Biochemist: The target is the 16S rRNA (guanine(966)-N(2))-methyltransferase RsmD from Nitrospirota.

Target sequence, whose residues take no prefix: MRVIAGSHRGRRLSGPQGTALRPTSDKVRGAIFSILGTQVLGSRVLDLYAGTGAVGIEALSRGASAVTFVESDLRTVQLLQKNLRTCQLLDRAQVHAGQAAAFLKRKDCWGGPYDILFADPPYAASDELDVLIHAWRPGLLSEHAAVMIEHDSRIELPASIDHATLVRRYVYGDTTLYLYGVSTSASAAS

Starting antibody Fv, with heavy (H:) and light (L:) chains each numbered sequentially: VH: QVQLVQSGAEVKKPGASVKVSCKASGYTFTNSLINWMRQAPGQGLEWMGWIFSLNGLTTYADKFQGRVTFTLDTSISTAYMELSRLRSDDTAVYYCARAEKFGNYYAIAYWGQGTLVTVSS VL: DVVMTQSPLSLPVTLGQPASISCRSSQSFLLSFSNKNVHWYLQKPGQSPQLLIYLNSNRFSGVPDRFSGSGSGTDFTLKISRVEAEDVGVYYCMQLWLDPGTFGQGTKLEIK

Predicted structure:
């Protein structure tokens, strides 16, 4: 697996051994950043289910100013930290070893406000609704933040929930990217 | 006040190179998205690419790929555009411009005065 | 590449009358987070371009309120409610969301 574009293009990332982790494919990762475009430049990014850091590292390579990586598995955290060191990105990275749900509740741990939140929760964990509900806590996200969830195409996520409004779905075979933003009818105008 | 001041007009022969400078003042140069455009006589605006000052990341329009290079000297808050292997159809006014971030999106907001580059045989 | 297509390319207008300039993108901005990634510029004769409208509908500092922008998806419009002599020049729409950044062809507004 390699960084696709930006200042670290072509750098190899250490991947998981075995089949326990499903890494985001190069095609899906490329699509994430084609959707986000120049929004990545100078952005603060939250990678909630970071894995080996492929998405967050791609964001840094494409000009993100900082990424907070959240990963609960300590062996995976070690791979993530190795990838950050190999790419010389430790000075723009914050690695939080812990559960995504706990991180979203701990304001004293946040490195935000974040302009982009990426979440690829394990399909078996069904965490995606908790992310959508808790992502809009005061102080976590900036005013115009984008929330992107990568999920199984067989499971449809809601068109609106709490403060979140689905902007668009992007289907790539068995994987769907969901882009959420702030509801225009009920949101920060009040 | 935000200002972008470009180097003066240049006359070049085909096959030569030109380097246009763009000095910024009135704002922090870090995290600047500097765009370069050109405008041939009587023609519209043409985007050439940008350089992002945080990490030096560049993007070039395909038409200029391999002939244009953007660089920065952050110590003097100056961006540079170098265009090589000049042709007569490279005769144009060249602009630098700073894009500002409005929410999560960039829009070009502040323009330099332009630099006329004339390529004549 | 996102192609921005302006219409009309030449716009003669009587002083005090409204004017409208259309910009169509080859790719829907409903794919972007804001669907607002179109910007409008005026280049007055002999001058550098200046920002009029950013993010589809927001007037830049110092821009008179007779200028307004609207649209979504692929279709965007710049309106001038009452044209004044100082409005003469070439108007461009622009996107900087996706690489490469792209301008429309320009619309030359003239007083007839």
């Amino acid at each position: 697996m390699r960084v696709i574009a930006g200042s670290h293009r072509g750098r190899r990332l250490s991947g998981p051994q075995g089949t326990a982790l499903r890494p985001t494919s190069d095609k899906v990762r490329g699509a994430i950043f084609s959707i986000l475009g120049t929004q990545v430049l100078g952005s603060r990014v939250l990678d909630l289910y970071a894995g080996t850091g492929a998405v967050g590292i791609e964001a840094l390579s494409r000009g993100a100013s900082a990424v907070t990586f959240v990963e609960s598995d300590l062996r995976t955290v070690q791979l993530l930290q190795k990838n950050l060191r190999t790419c010389q990105l430790l000075d723009r990275a914050q690695v939080h070893a812990g559960q995504a749900a706990a991180f979203l509740k701990r304001k004293d741990c946040w490195g935000g406000p974040y302009d982009i939140l990426f979440a690829d929760p394990p399909y078996a964990a069904s965490d995606e609704l908790d992310v959508l509900i808790h992502a809009w806590r005061p102080g976590l996200l900036s005013e115009h933040a984008a929330v992107m969830i990568e999920h199984d195409s067989r499971i449809e996520l809601p068109a609106s929930i709490d403060h979140a409004t689905l902007v668009r779905r992007y289907v790539y075979g068995d994987t769907t990217l969901y882009l959420y933003g702030v509801s225009t009818s009920a949101s920060a105008a009040s | 006040q935000v200002q972008l001041v470009q180097s003066g007009a240049e006359v070049k022969k085909p096959g030569a190179s030109v380097k246009v400078s763009c000095k910024a003042s009135g704002y922090t140069f870090t995290n600047s998205l500097i765009n370069w455009m050109r405008q041939a006589p009587g023609q519209g605006l043409e985007w050439m690419g940008w350089i992002f000052s945080l990490n030096g990341l560049t993007t070039y329009a395909d038409k200029f790929q391999g002939r244009v290079t953007f660089t920065l000297d952050t110590s003097i808050s100056t961006a540079y555009m170098e265009l090589s292997r000049l042709r007569s159809d490279d005769t144009a006014v060249y602009y630098c411009a700073r894009a500002e971030k409005f929410g999560n999106y960039y829009a070009i907001a502040y323009w330099g005065q332009g630099t006329l580059v004339t390529v004549s045989s | 590449d996102v192609v921005m297509t302006q219409s009309p390319l030449s716009l003669p207008v009587t002083l005090g009358q409204p004017a409208s300039i259309s910009c169509r993108s080859s790719q829907s901005f409903l794919l972007s987070f804001s669907n607002k990634n179109v910007h409008w510029y005026l280049q007055k004769p002999g001058q550098s371009p200046q920002l009029l409208i950013y993010l589809n509908s927001n007037r830049f500092s110092g821009v008179p309120d007779r200028f307004s922008g609207s649209g979504s998806g692929t279709d965007f419009t710049l309106k001038i409610s009452r044209v004044e002599a100082e409005d003469v020049g070439v108007y461009y729409c622009m996107q900087l969301w996706l690489d490469p950044g792209t301008f429309g062809q320009g619309t030359k507004l003239e007083i007839k």

All structures and binding outcomes here are computed predictions, not measurements.

What happens with H:N104M and L:L30G?

Structural biologist: H:N104 contacts Q39 and D115 and hydrogen-bonds to the H144 backbone, while L:L30 grazes V167 and R168. The variant ranks worse. Methionine touches Q39 and H144 without that bond, a possible cost, and a backbone bond to Y170 shifts from L:L31 to L:G30.

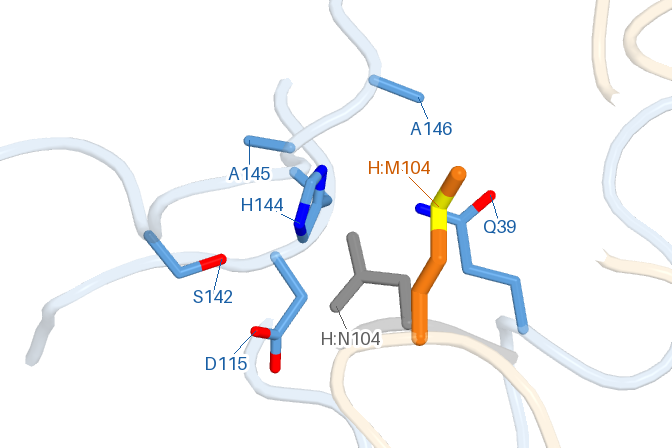
H:N104M, old side chain gray and new orange, with target Q39, D115 and H144 in blue. Dashes in these pictures mark polar contacts in a single prediction; the text goes by what most predictions agree on, which may be fewer bonds.

Biochemist: And H:Y106W?

Structural biologist: The tyrosine rests against T38 and L41, hydrogen-bonding to the L41 backbone. The modelled interface improves, so this replacement stays. Tryptophan bonds to both backbones, and its broader ring probably fits this surface better. Nearby, H:K101 trades its bond to L41 for a D115 salt bridge.

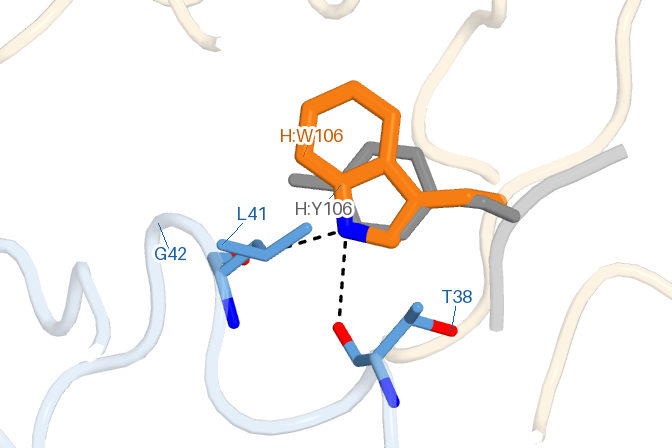
H:Y106W with target T38, L41 and G42.

Biochemist: What about H:N104R, H:Y105A, L:F33Y and L:L96I?

Structural biologist: Beforehand, H:N104 contacts D115, S142 and H144; H:Y105 meets Q39 and H144; L:F33 touches A145 and A146; and L:L96 bonds to T38. The calculation disfavors the set. H:R104 and L:Y33 reach Q39 and the T38 bond survives, but alanine loses contact and the D115 salt bridge disappears. Either loss could contribute.

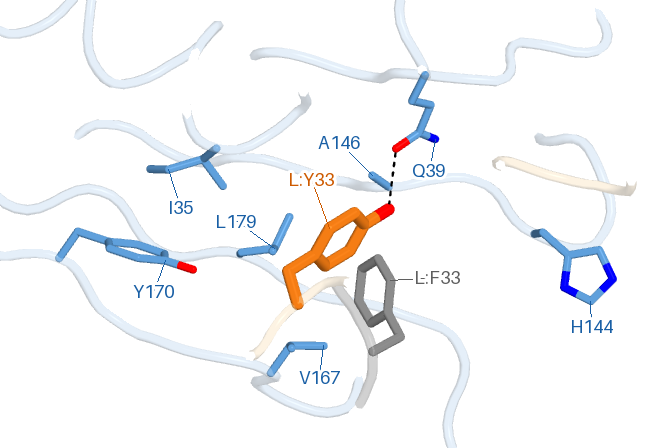
L:F33Y, the old binder overlaid on the new pose, with target Q39, H144 and A146.

Biochemist: How do H:K101R, H:G103L, L:F33E and L:N35L fare?

Structural biologist: H:K101 bonds to D115 and the G42 backbone, L:F33 touches A145 and A146, and the others lack steady contacts. This ranks better, becoming the best design so far. Arginine keeps the salt bridge, glutamate skims T165 and S190, and both leucines settle against H144. Covering that ring may help, though no replacement is isolated.

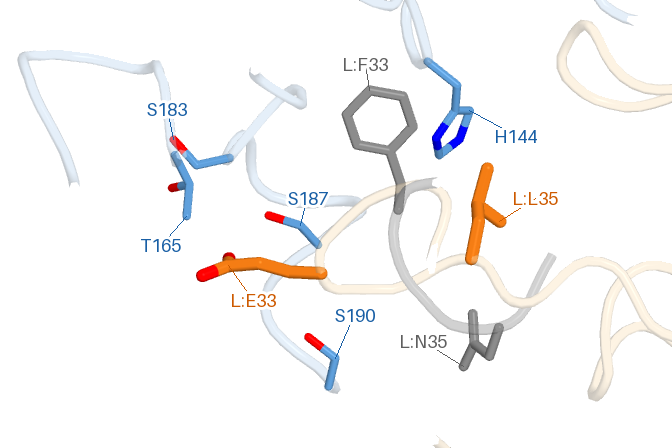
L:F33E and L:N35L, the old binder overlaid on the new pose, with target H144 and T165.

Biochemist: And H:Y105F, L:S28N, L:L31H and L:L35F?

Structural biologist: H:Y105 hydrogen-bonds to Q39, L:S28 and L:L31 brush R168 and V167 respectively, and L:L35 meets H144. The ranking hardly moves, so none is kept. The phenylalanines preserve the Q39 and H144 contacts, perhaps enough without the hydroxyl. L:H31 makes only glancing contacts, and L:N28 no steady ones.

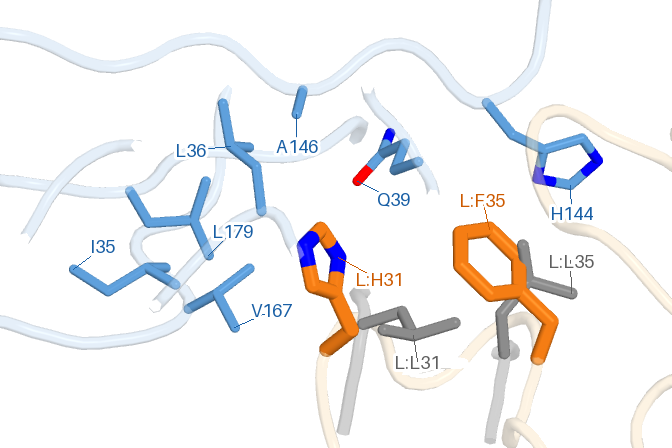
L:L31H and L:L35F with target Q39, H144 and V167.

Biochemist: What does H:R101H do?

Structural biologist: It replaces the salt-bridge partner of D115 and is predicted to impair binding. Histidine only grazes L41, and is probably too short and too seldom charged to pair with the aspartate.

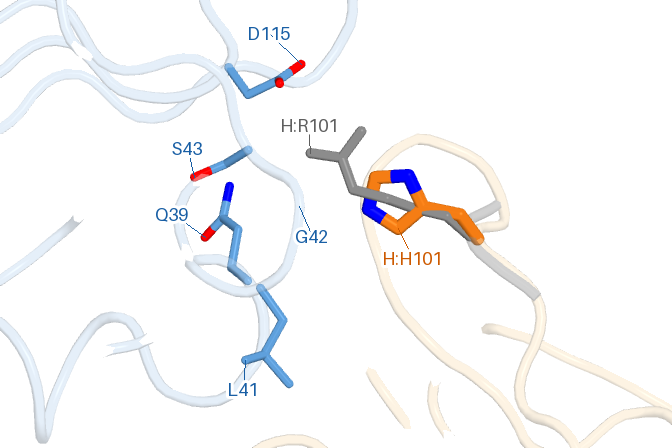
H:R101H with target L41 and D115.

Biochemist: What about L:S34D, L:K36N, L:L96N and L:W97L?

Structural biologist: L:S34 skims H144 and L:K36 skims S190. L:L96 and L:W97 bond to T38, and the tryptophan also contacts L36 and G37. The variant ranks about level and is set aside. L:D34 brushes T184, L:N36 has no steady contact, and L:L97 lacks the L36 and G37 contacts. The T38 bonds persist through the binder's backbone, which may explain the tolerance.

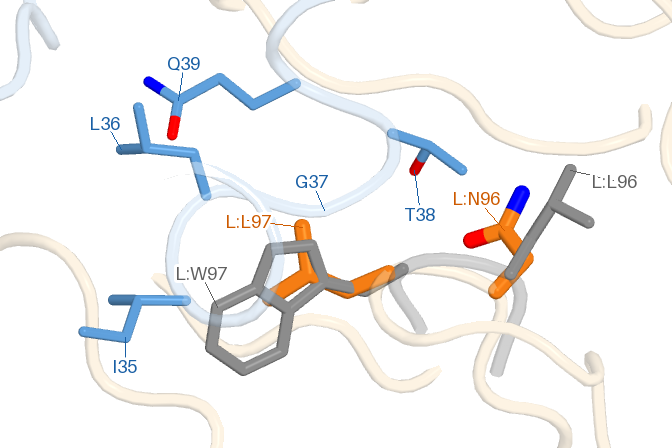
L:W97L and L:L96N with target L36, G37 and T38.

Biochemist: And H:L103Y?

Structural biologist: Leucine lies against H144. The calculation has no real preference, so leucine stays. Tyrosine adds E143, and H:N104 gains a bond to Q39, but covering H144 may be all this position needs.

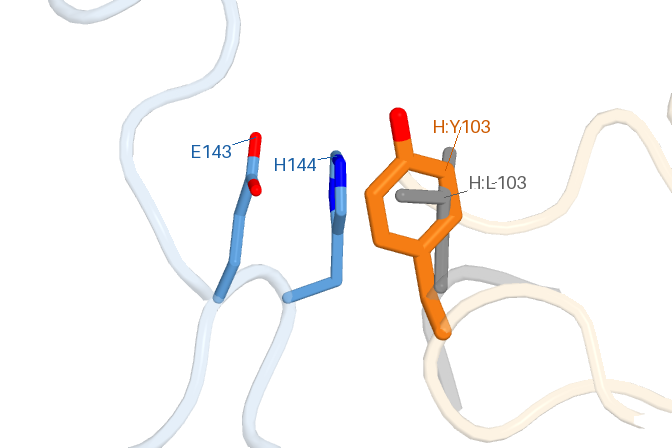
H:L103Y with target E143 and H144.

Biochemist: How about L:L30D with L:S34D?

Structural biologist: The originals lightly touch V167 and H144, respectively. Predicted binding is much the same, and neither replacement is retained. L:D30 remains peripheral, while a new hydrogen bond from L:D34 to T184 may be offset by L:W97 losing its packing against L36.

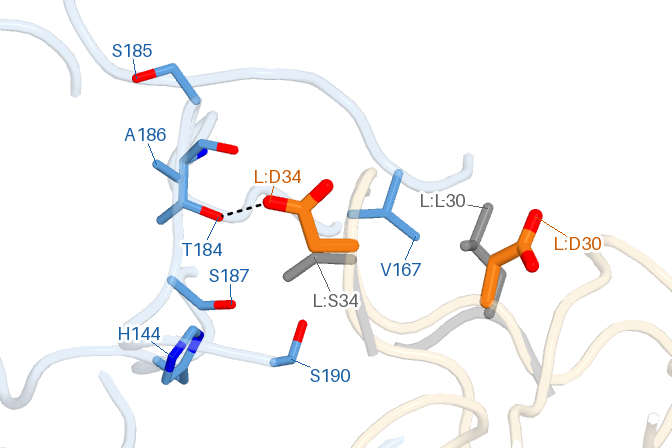
L:S34D and L:L30D with target H144, V167 and T184.

Biochemist: What comes of H:N55G and H:N104G?

Structural biologist: H:N55 brushes S7 and L60 through G63, while H:N104 contacts D115 and bonds to S142. The calculation favors the pair, and both carry forward. The glycines touch little, but H:L54 gains R92, H:L57 gains S7, and H:Y105 bonds to the H144 backbone. Removing side chains plausibly lets their neighbors settle closer.

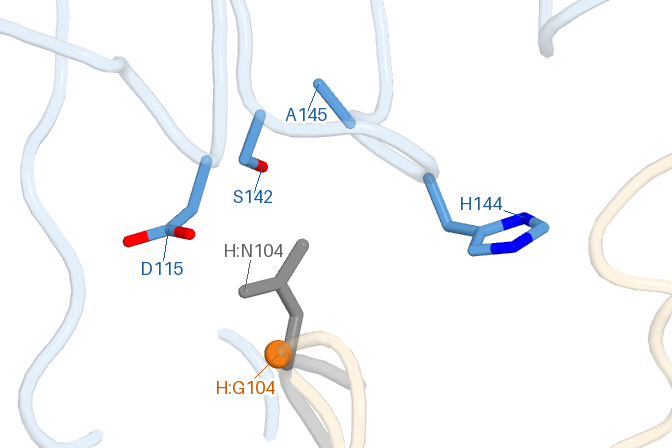
H:N104G with target D115, S142 and H144.

Biochemist: And L:E33H?

Structural biologist: In the best design so far, the glutamate lies against T165 and T184, hydrogen-bonding to both. Histidine ranks similarly and is not adopted. It retains only contact with T165, suggesting those bonds add little overall.

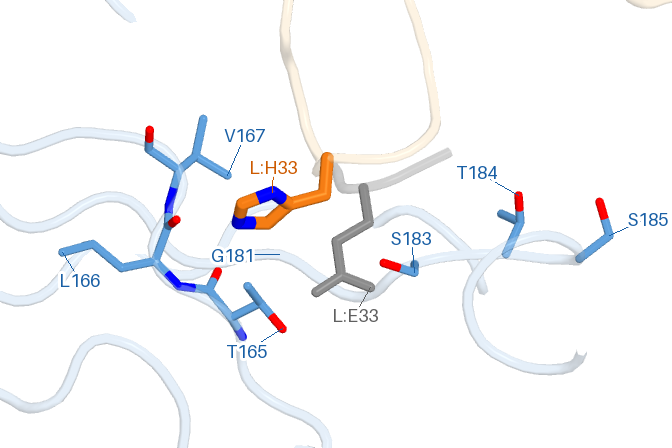
L:E33H with target T165 and T184.

Biochemist: What about H:F52M, H:G104T, L:E33Q and L:L96H?

Structural biologist: H:F52 covers L41, G42 and G63; H:G104 grazes Q39 and D115; L:E33 holds T165 and T184; and L:L96 bonds to T38. The modelled interface deteriorates. Threonine bonds to Q39 and histidine keeps the backbone bond, but methionine retains only L41 and glutamine merely skims V167. H:Y105 and H:W106 each lose a bond to the target's backbone, so the damage may be distributed.

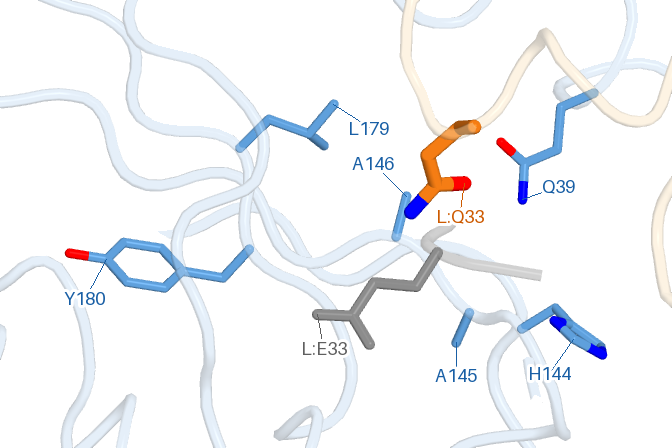
L:E33Q, the old binder overlaid on the new pose, with target H144, A146 and L179.

Biochemist: How does H:W106I fare?

Structural biologist: Tryptophan nestles against T38 and L41 and bonds to both backbones. Isoleucine ranks worse. It touches only T38, and its smaller side chain cannot hydrogen-bond, a likely cost despite new H:R101 contacts with L41 and G42.

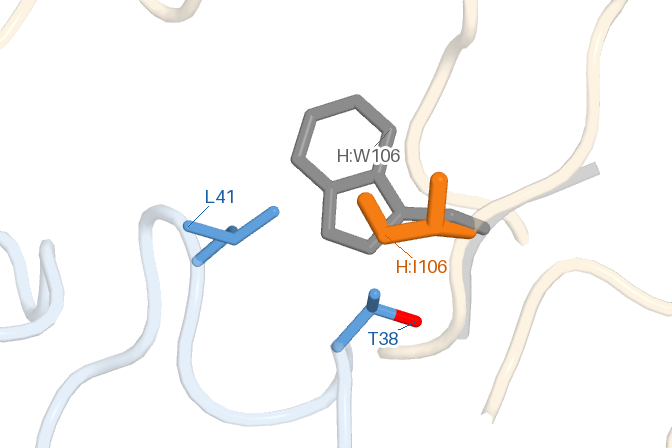
H:W106I with target T38 and L41.

Biochemist: And L:E33I?

Structural biologist: Again, glutamate bonds to T165 and T184. The ranking is essentially unchanged, so it stays. Isoleucine rests against T165, suggesting that charge is dispensable here.

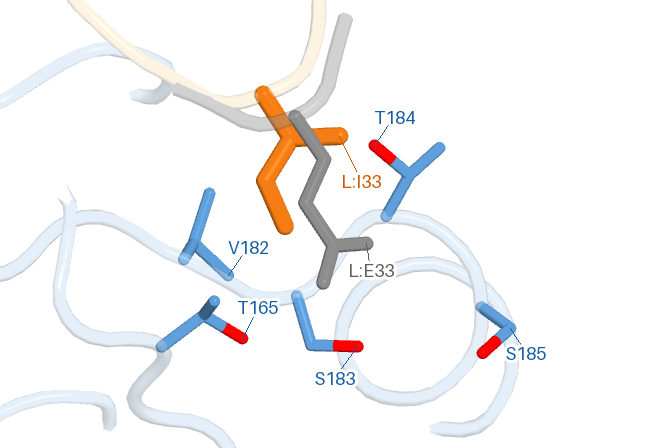
L:E33I with target T165 and T184.

Biochemist: Which design is best overall?

Structural biologist: The one carrying H:N55G, H:K101R, H:G103L, H:N104G, H:Y106W, L:F33E and L:N35L. It ranks far better than the start, with a confidently predicted interface.

Its sequence: VH: QVQLVQSGAEVKKPGASVKVSCKASGYTFTNSLINWMRQAPGQGLEWMGWIFSLGGLTTYADKFQGRVTFTLDTSISTAYMELSRLRSDDTAVYYCARAERFLGYWAIAYWGQGTLVTVSS VL: DVVMTQSPLSLPVTLGQPASISCRSSQSFLLSESLKNVHWYLQKPGQSPQLLIYLNSNRFSGVPDRFSGSGSGTDFTLKISRVEAEDVGVYYCMQLWLDPGTFGQGTKLEIK

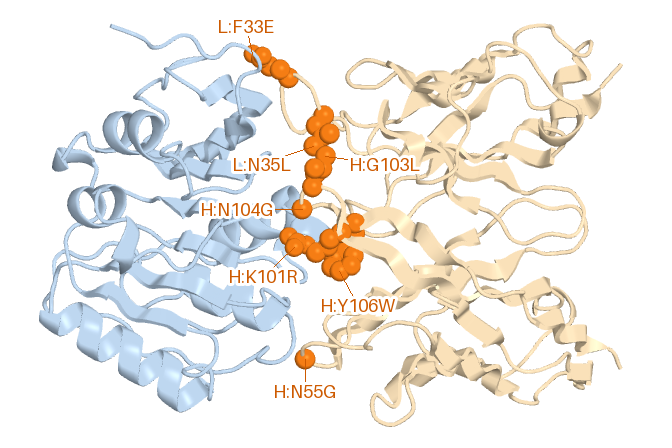
The final complex, target pale blue and binder pale orange, with side chains that differ from the start as orange spheres.

Biochemist: So what does this target want from a binder?

Structural biologist: The predictions favor a hydrophobic, largely aromatic surface around L41, formed by H:L33, H:W50, H:F52 and H:W106, the last also bonding to the target's backbone. They favor a long, positive side chain at H:101 facing D115. The best design also covers H144 with H:L103 and L:L35, reaches Q39 with H:Y105, and has glycines at H:55 and H:104, though support for these comes mainly from combined replacements.

Side chains appear freer at L:96 and L:97, which hold T38 through their backbones, and L:33 accepts glutamate, histidine or isoleucine. The calculation argues against histidine at H:101 and isoleucine at H:106, and more tentatively against bulk at H:104 or removing the rings at H:52 and H:105.